# Nanobody design against a Citrobacter DUF943 family protein

Target, a DUF943 family protein from Citrobacter: MRKYALFISSLFLLSPLAFYGWFVLTSGEHHYKRDDIFSYWLYTPDTLKIIPLISEDIDYNYDYDLDEQRTLVIITWHHVKDVAEKKTVLRDFLQQLGSSIKYDCLWIYHDPNDFSSNYHRYCVYQKSDILELEFVERVK

Starting nanobody (both chains are numbered sequentially): QVQLQESGGGLVQAGGSLRLSCAASGNVSSILRMGWYRQAPGKEREFVAGIADDVTKYADSVKGRFTISRDNAKNTVYLQMNSLKPEDTAVYYCAATLLGRQETYWGQGTQVTVSS

Computed backbone of the complex, before any changes:
């Protein structure tokens, strides 16, 4: 009885530490690749997990700004074969998300006229054989 | 990291022209987009013009008067400012963002003064 009570008490005391660790883990900036299964699952929004394959060389950058209550996810595809075709594939996918989405925005973060909505923005950029999607989500 | 160096500011009479330059150095191969902001005394910094790949965007207040362009060989972005007005008087800042990063890198700014 006493050893089980101490074990249960230890589990109970670990809950605040686990919660704090989770909060720290999900705040700030995180860079990851697709083969990092945990980071991919944790940081990548569900709507972005179903993006068609653009290239196999993918980098992710997640950032959560607590003060602005803003989630940012940047997906960068390197070595894209036929960039024009893949850009169209990506644009078509984003249109299926059902909003008036601006795909080639510049300075999207600080221009209220570039937001697709007050809470979601999707922007597509091209540089040589690289495509980049910037996703911004704000709390309503 | 990138470093941005503006040049070409100065004093000009209303109706005149100036051309600003922004030379980038450092990790220039990762530059995704570049642009110009300006800040008049007592006002907030505002967007002027931006360029990424072949796509350009302008603030409504400068459309038709300002032109942004890029020389990739020199890693330099230009802002051609025509038909300048006293309201265009400000410190002009070059800005850049890199692939996979949200951080904005800023130049030190160059003063543009338009006298009437």
């Amino acid at each position: 009885m006493r050893k089980y009570a101490l074990f249960i008490s230890s589990l109970f005391l670990l809950s605040p530490l686990a919660f704090y660790g989770w909060f720290v883990l999900t705040s700030g900036e995180h860079h990851y690749k697709r083969d990092d299964i945990f980071s991919y699952w944790l940081y990548t929004p569900d709507t972005l997990k179903i993006i068609p394959l653009i290239s196999e060389d993918i980098d992710y950058n997640y950032d959560y700004d607590l003060d602005e209550q803003r989630t940012l996810v940047i997906i960068t595809w390197h070595h894209v074969k036929d960039v024009a075709e893949k850009k169209t594939v990506l644009r078509d996918f984003l249109q299926q998300l059902g909003s008036s989405i601006k795909y080639d925005c510049l300075w999207i973060y600080h221009d209220p006229n570039d937001f697709s909505s007050n809470y979601h923005r999707y922007c597509v950029y091209q540089k040589s054989d690289i495509l980049e999607l910037e996703f911004v989500e704000r709390v309503k | 990291q990138v470093q941005l160096q503006e040049s070409g500011g100065g004093l000009v009479q209303a109706g005149g022209s100036l051309r600003l330059s922004c030379a980038a150095s450092g990790n220039v191969s990762s530059i995704l987009r570049m642009g110009w902001y300006r800040q008049a005394p007592g006002k907030e910094r505002e967007f002027v013009a931006g360029i990424a790949d072949d796509v350009t965007k302008y603030a409504d207040s400068v459309k038709g008067r300002f032109t942004i362009s890029r020389d990739n060989a020199k890693n330099t972005v230009y802002l051609q400012m025509n038909s300048l007005k006293p309201e265009d008087t400000a410190v002009y800042y070059c800005a850049a963002t890199l692939l996979g990063r949200q951080e904005t890198y800023w130049g030190q700014g160059t003063q543009v003064t338009v006298s009437s």

All structures and outcomes here come from computed predictions of the interface, not from binding measurements.

## 1. R33S/I51P

R33S/I51P is expected to reduce affinity sharply, and the model cannot place the candidate reliably. In the parent sequence, CDR1 residue R33 rests against target Y125, which serine may be too short to reach. I51 in CDR2 has no consistent target contact, but proline could distort its backbone.

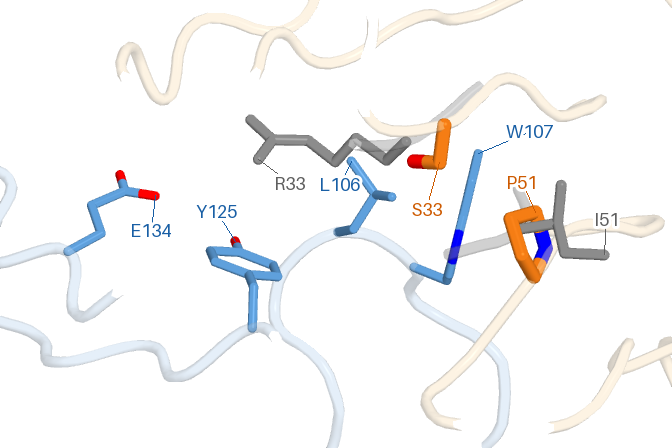
R33S/I51P near target L106, W107, Y125 and E134, with old side chains gray, new ones orange and target residues blue. Only one of the repeated predictions is pictured each time, with dashes for its possible hydrogen bonds; the discussion ignores those that don't recur across predictions.

## 2. T97F/G100L

T97F/G100L gives a large predicted loss, with no dependable binding geometry. In CDR3, T97 only grazes target W107, while the G100 backbone hydrogen-bonds to target N61 and E132. Those bonds may require the close approach or unusual backbone angles that glycine allows.

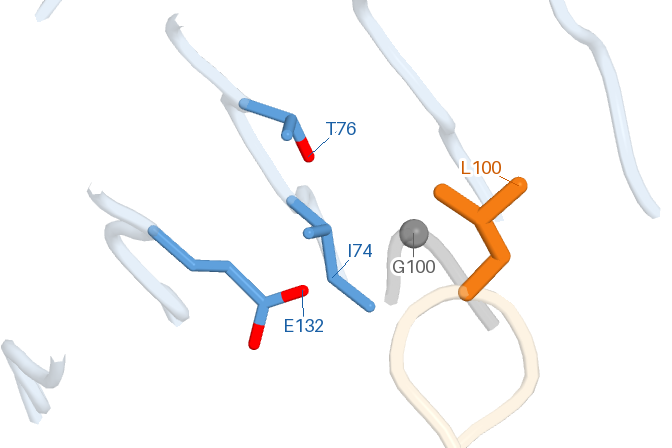
G100L beside target I74, T76 and E132.

## 3. L99Y/G100E

The L99Y/G100E candidate is far less likely to bind, by the model, and its position is uncertain. The parent's L99 lies against target K127 and I130, where tyrosine may be too bulky. G100E again removes the glycine and could bring a negative charge close to target E132.

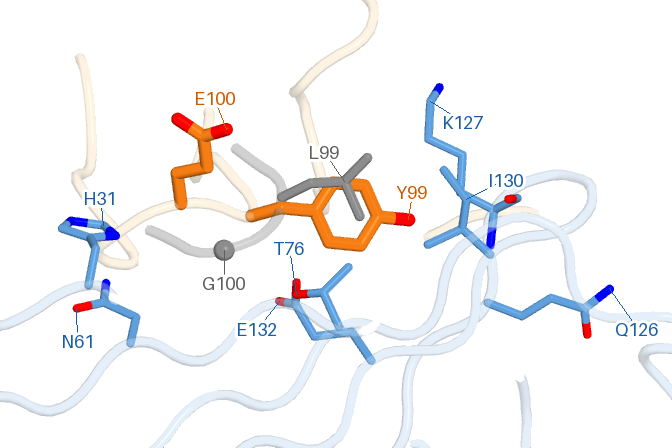
L99Y/G100E overlaid on the parent pose, near target N61, K127, I130 and E132.

## 4. L99F/Q102L

With L99F/Q102L, predicted affinity falls steeply and no reliable complex emerges. In CDR3, Q102 hydrogen-bonds to target R70 and sits against target L72. Leucine keeps the hydrophobic surface but cannot make that bond. A second aromatic ring at binder position 99 may also fit poorly.

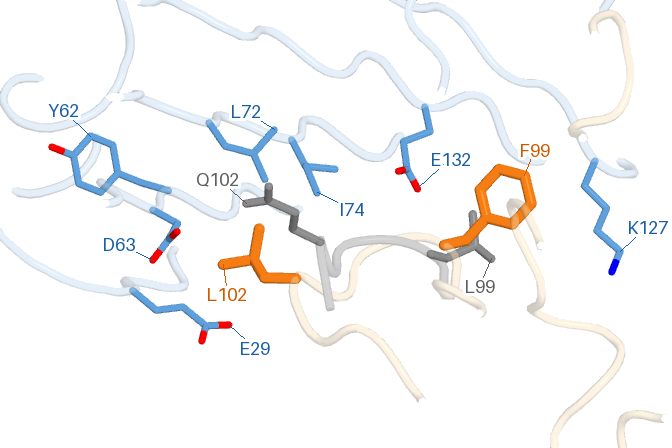
L99F/Q102L among target D63, L72, K127 and E132.

## 5. R33N/V55I

R33N/V55I brings a large predicted loss and leaves the binding mode unresolved. Asparagine lacks the reach and charge of the arginine that meets target Y125. V55 in CDR2 contacts target L106, and isoleucine is a mild substitute, so R33N is the likelier cause, though it is not tested alone.

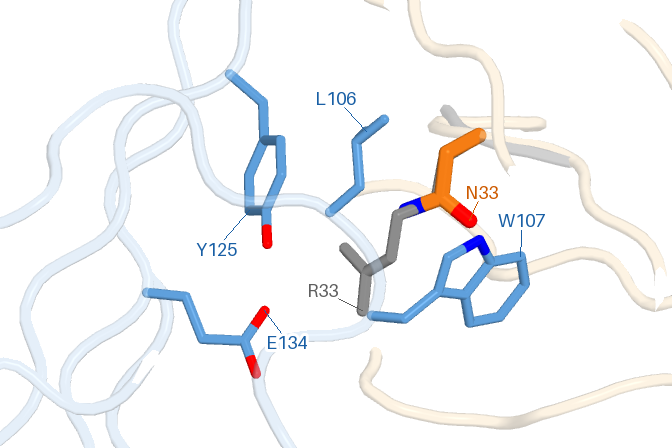
R33N overlaid on the parent pose, near target L106, W107, Y125 and E134.

## 6. G50N/D53Q

The model rates G50N/D53Q as much less likely to bind and finds no convincing placement. In CDR2, G50 lightly brushes target W107, and D53 rests against target Q126. Asparagine might crowd the tryptophan, while glutamine lengthens the other side chain and removes its charge.

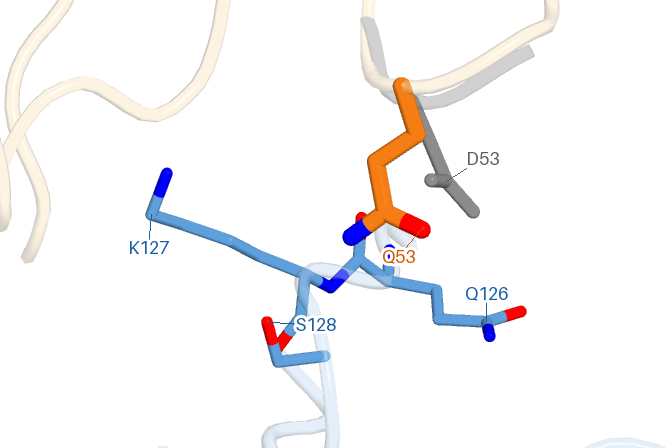
D53Q overlaid on the parent pose, beside target Q126, K127 and S128.

## 7. R33T/L99R

R33T/L99R is expected to reduce affinity greatly, with no trustworthy pose. Threonine is another short replacement for the arginine at target Y125. L99R puts a positive charge where leucine meets target I130 and K127, so it could both spoil a hydrophobic contact and repel the lysine.

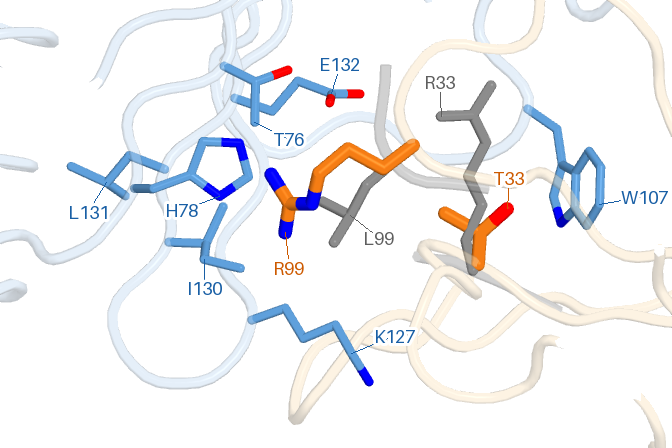
R33T/L99R overlaid on the parent pose, near target W107, K127, I130 and E132.

## 8. K57Y/R101L

A large predicted loss follows K57Y/R101L, and the candidate does not dock reliably. K57 in CDR2 lies along target L106 and forms a salt bridge with target D111, which tyrosine cannot replace. R101 in CDR3 only skims target E29, H31, N61 and I74, so the lysine seems the costlier residue to lose.

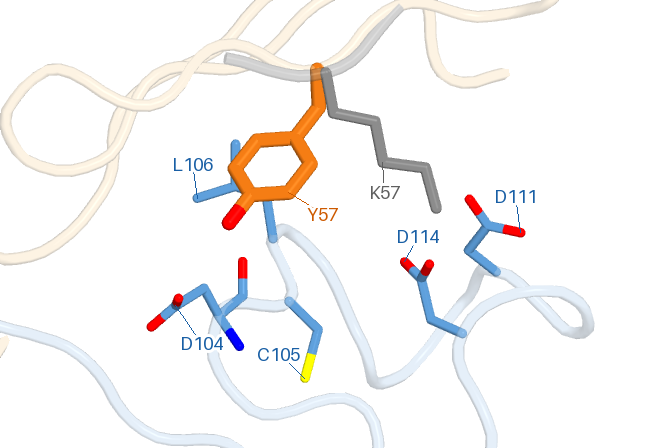
K57Y overlaid on the parent pose, near target D104, L106 and D111.

## 9. M34S/G35D

M34S/G35D makes binding far less likely, by the model, and leaves the pose in doubt. Both CDR1 residues make only marginal contact with target W107, so lost contacts explain little. Serine may weaken the nanobody's core, or aspartate may bury a charge beside the tryptophan.

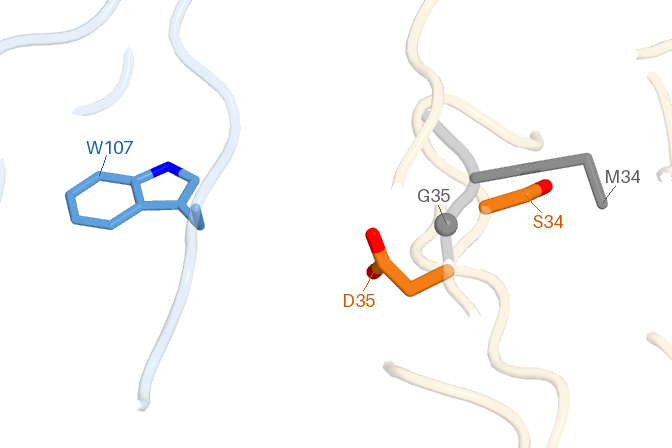
M34S/G35D beside target W107.

## 10. R33G/L99V

Predicted affinity drops heavily with R33G/L99V, and the model settles on no clear complex. Glycine removes the whole side chain that meets target Y125. Valine shortens the one facing target K127 and I130 but keeps it aliphatic, making it the gentler change.

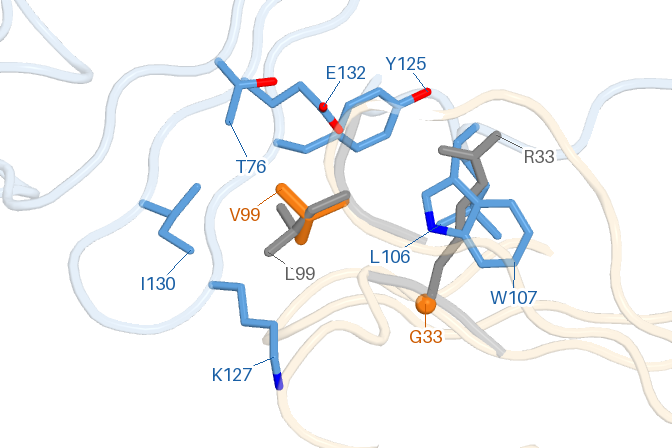
R33G/L99V among target Y125, K127, I130 and E132.

## 11. G100R/R101P

G100R/R101P produces a large predicted loss, without a credible pose. Arginine adds bulk and proline constrains the backbone, so either could upset the hydrogen bonds from binder G100 to target N61 and E132. Every replacement of G100 so far fares badly, though always with a second mutation.

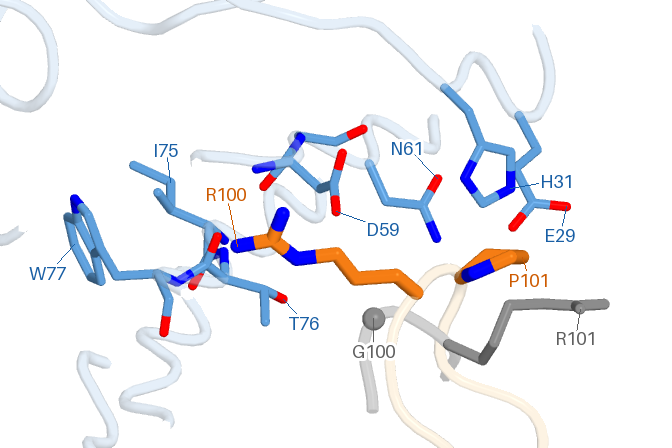
G100R/R101P overlaid on the parent pose, near target E29, H31, N61 and T76.

## 12. I51G/A96I

I51G/A96I is expected to reduce affinity, and the nanobody shifts on the target. G51 now grazes target L106, while CDR3 position 96 trades a faint contact with target W107 for one with Y109.

In the new pose, binder R33 hydrogen-bonds to the backbone of target C105, binder A52 rests against that cysteine, and binder D53 forms a salt bridge with target K87. These gains apparently do not offset losing the contact of framework F47 with target W107 and the backbone hydrogen bonds from binder I31 and G100 to target K127 and N61, respectively. The starting design remains the parent sequence.

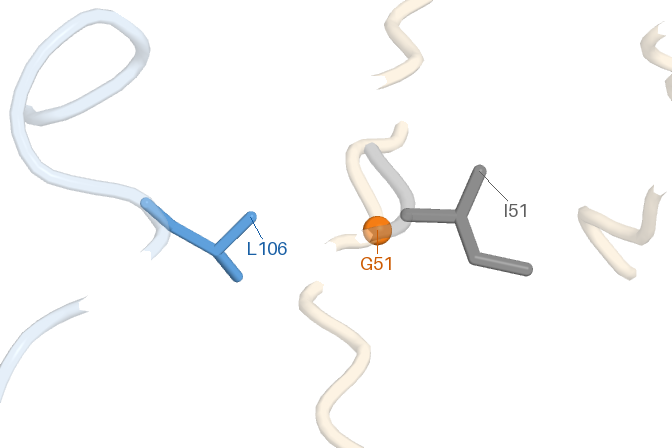
I51G beside target L106, with the old binder overlaid on the new pose.

## 13. T56V/L99V

T56V/L99V is expected to enhance affinity and becomes the parent sequence. CDR2 position 56 only brushes target L106, before and after. V99 keeps the contact with target I130 but gives up the one with K127. The smaller side chain may let CDR3 settle better, although these contacts do not explain the gain and neither mutation is isolated.

L99V also appears in candidate 10, which suggests that R33G is the main liability there.

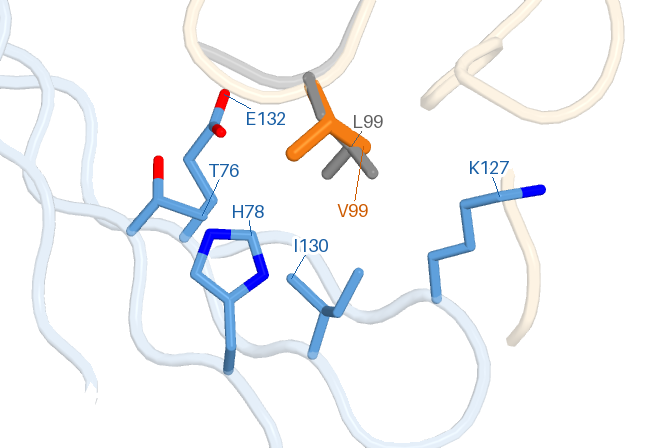
L99V near target K127, I130 and E132.

## 14. R33Y/R101K

R33Y/R101K is far less likely to bind than the new parent, by the model, and has no well-defined pose. In this parent, R33 lies against target L106 and Y125, hydrogen-bonds to Y125 and forms a salt bridge with target E134. Tyrosine offers bulk but no positive charge. R101K conserves charge at a lightly engaged position, so the loss of R33 is the more plausible cause.

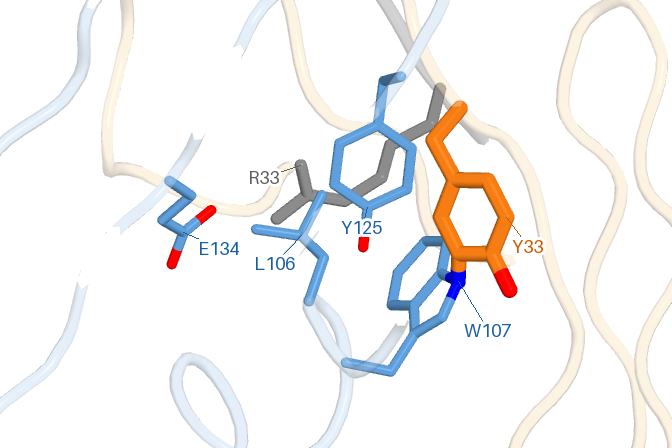
R33Y among target L106, W107, Y125 and E134.

## 15. R101E/Q102K

R101E/Q102K gives a predicted gain and is carried forward. In the parent, Q102 rests against target D63 and L72. K102 leaves L72, contacts target E29 and D63, and forms a salt bridge with D63. E101 still only skims target N61 and I74, and loses a faint contact with H31. Pairing lysine with this acidic patch is a plausible source of the gain, but the two mutations are not separated.

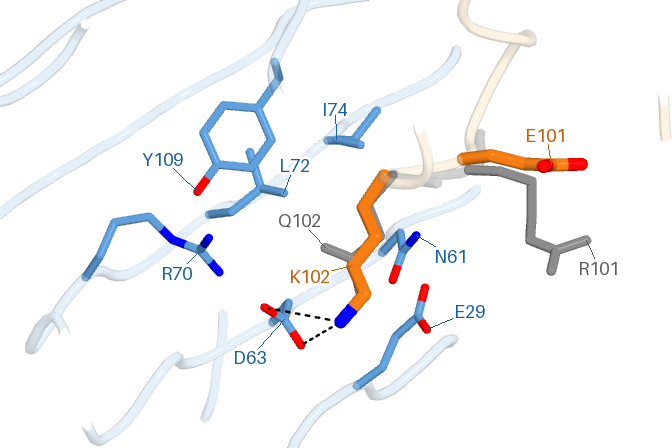
R101E/Q102K near target E29, N61, D63 and I74.

## Resulting design

Candidate 15 is the best overall, carrying T56V/L99V/R101E/Q102K. Its predicted gain over the starting design is large, and the modelled interface is moderately confident.

Final sequence: QVQLQESGGGLVQAGGSLRLSCAASGNVSSILRMGWYRQAPGKEREFVAGIADDVVKYADSVKGRFTISRDNAKNTVYLQMNSLKPEDTAVYYCAATLVGEKETYWGQGTQVTVSS

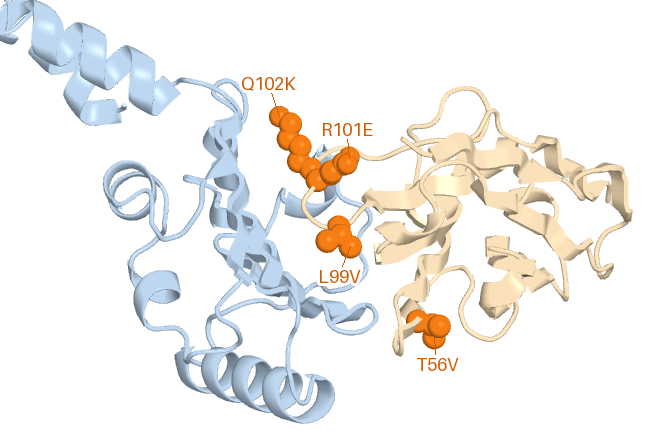
The final complex, with the target pale blue, the binder pale orange and side chains that differ from the start shown as orange spheres.

## What this target wants from a binder

The predictions favor long, positively charged binder side chains facing the target's acidic residues: R33 with E134, K57 with D104 and K102 with D63. R33 also lies against target W107 and Y125 and hydrogen-bonds to the tyrosine. Binder D54 supplies the opposite pairing, with target K87.

Hydrophobic residues cover the target's loop, with binder F47 on W107 and V55 on L106. Along the target's strands, binder L32 meets Y125 and E132, D53 meets Q126, and the I31 backbone hydrogen-bonds to K127. In CDR3, the model favors a compact aliphatic residue at 99 against target I130, and glycine at 100 for backbone bonds to target N61 and E132. Binder positions 56 and 101 make little contact and accept valine and glutamate.

The changes to avoid are replacing R33 or G100, removing the charge of K57, placing aromatics or arginine at 99, and adding polar groups at 35 or 50 near target W107. Each accompanies a large predicted loss, but all occur in double mutants, so their individual effects remain inferences.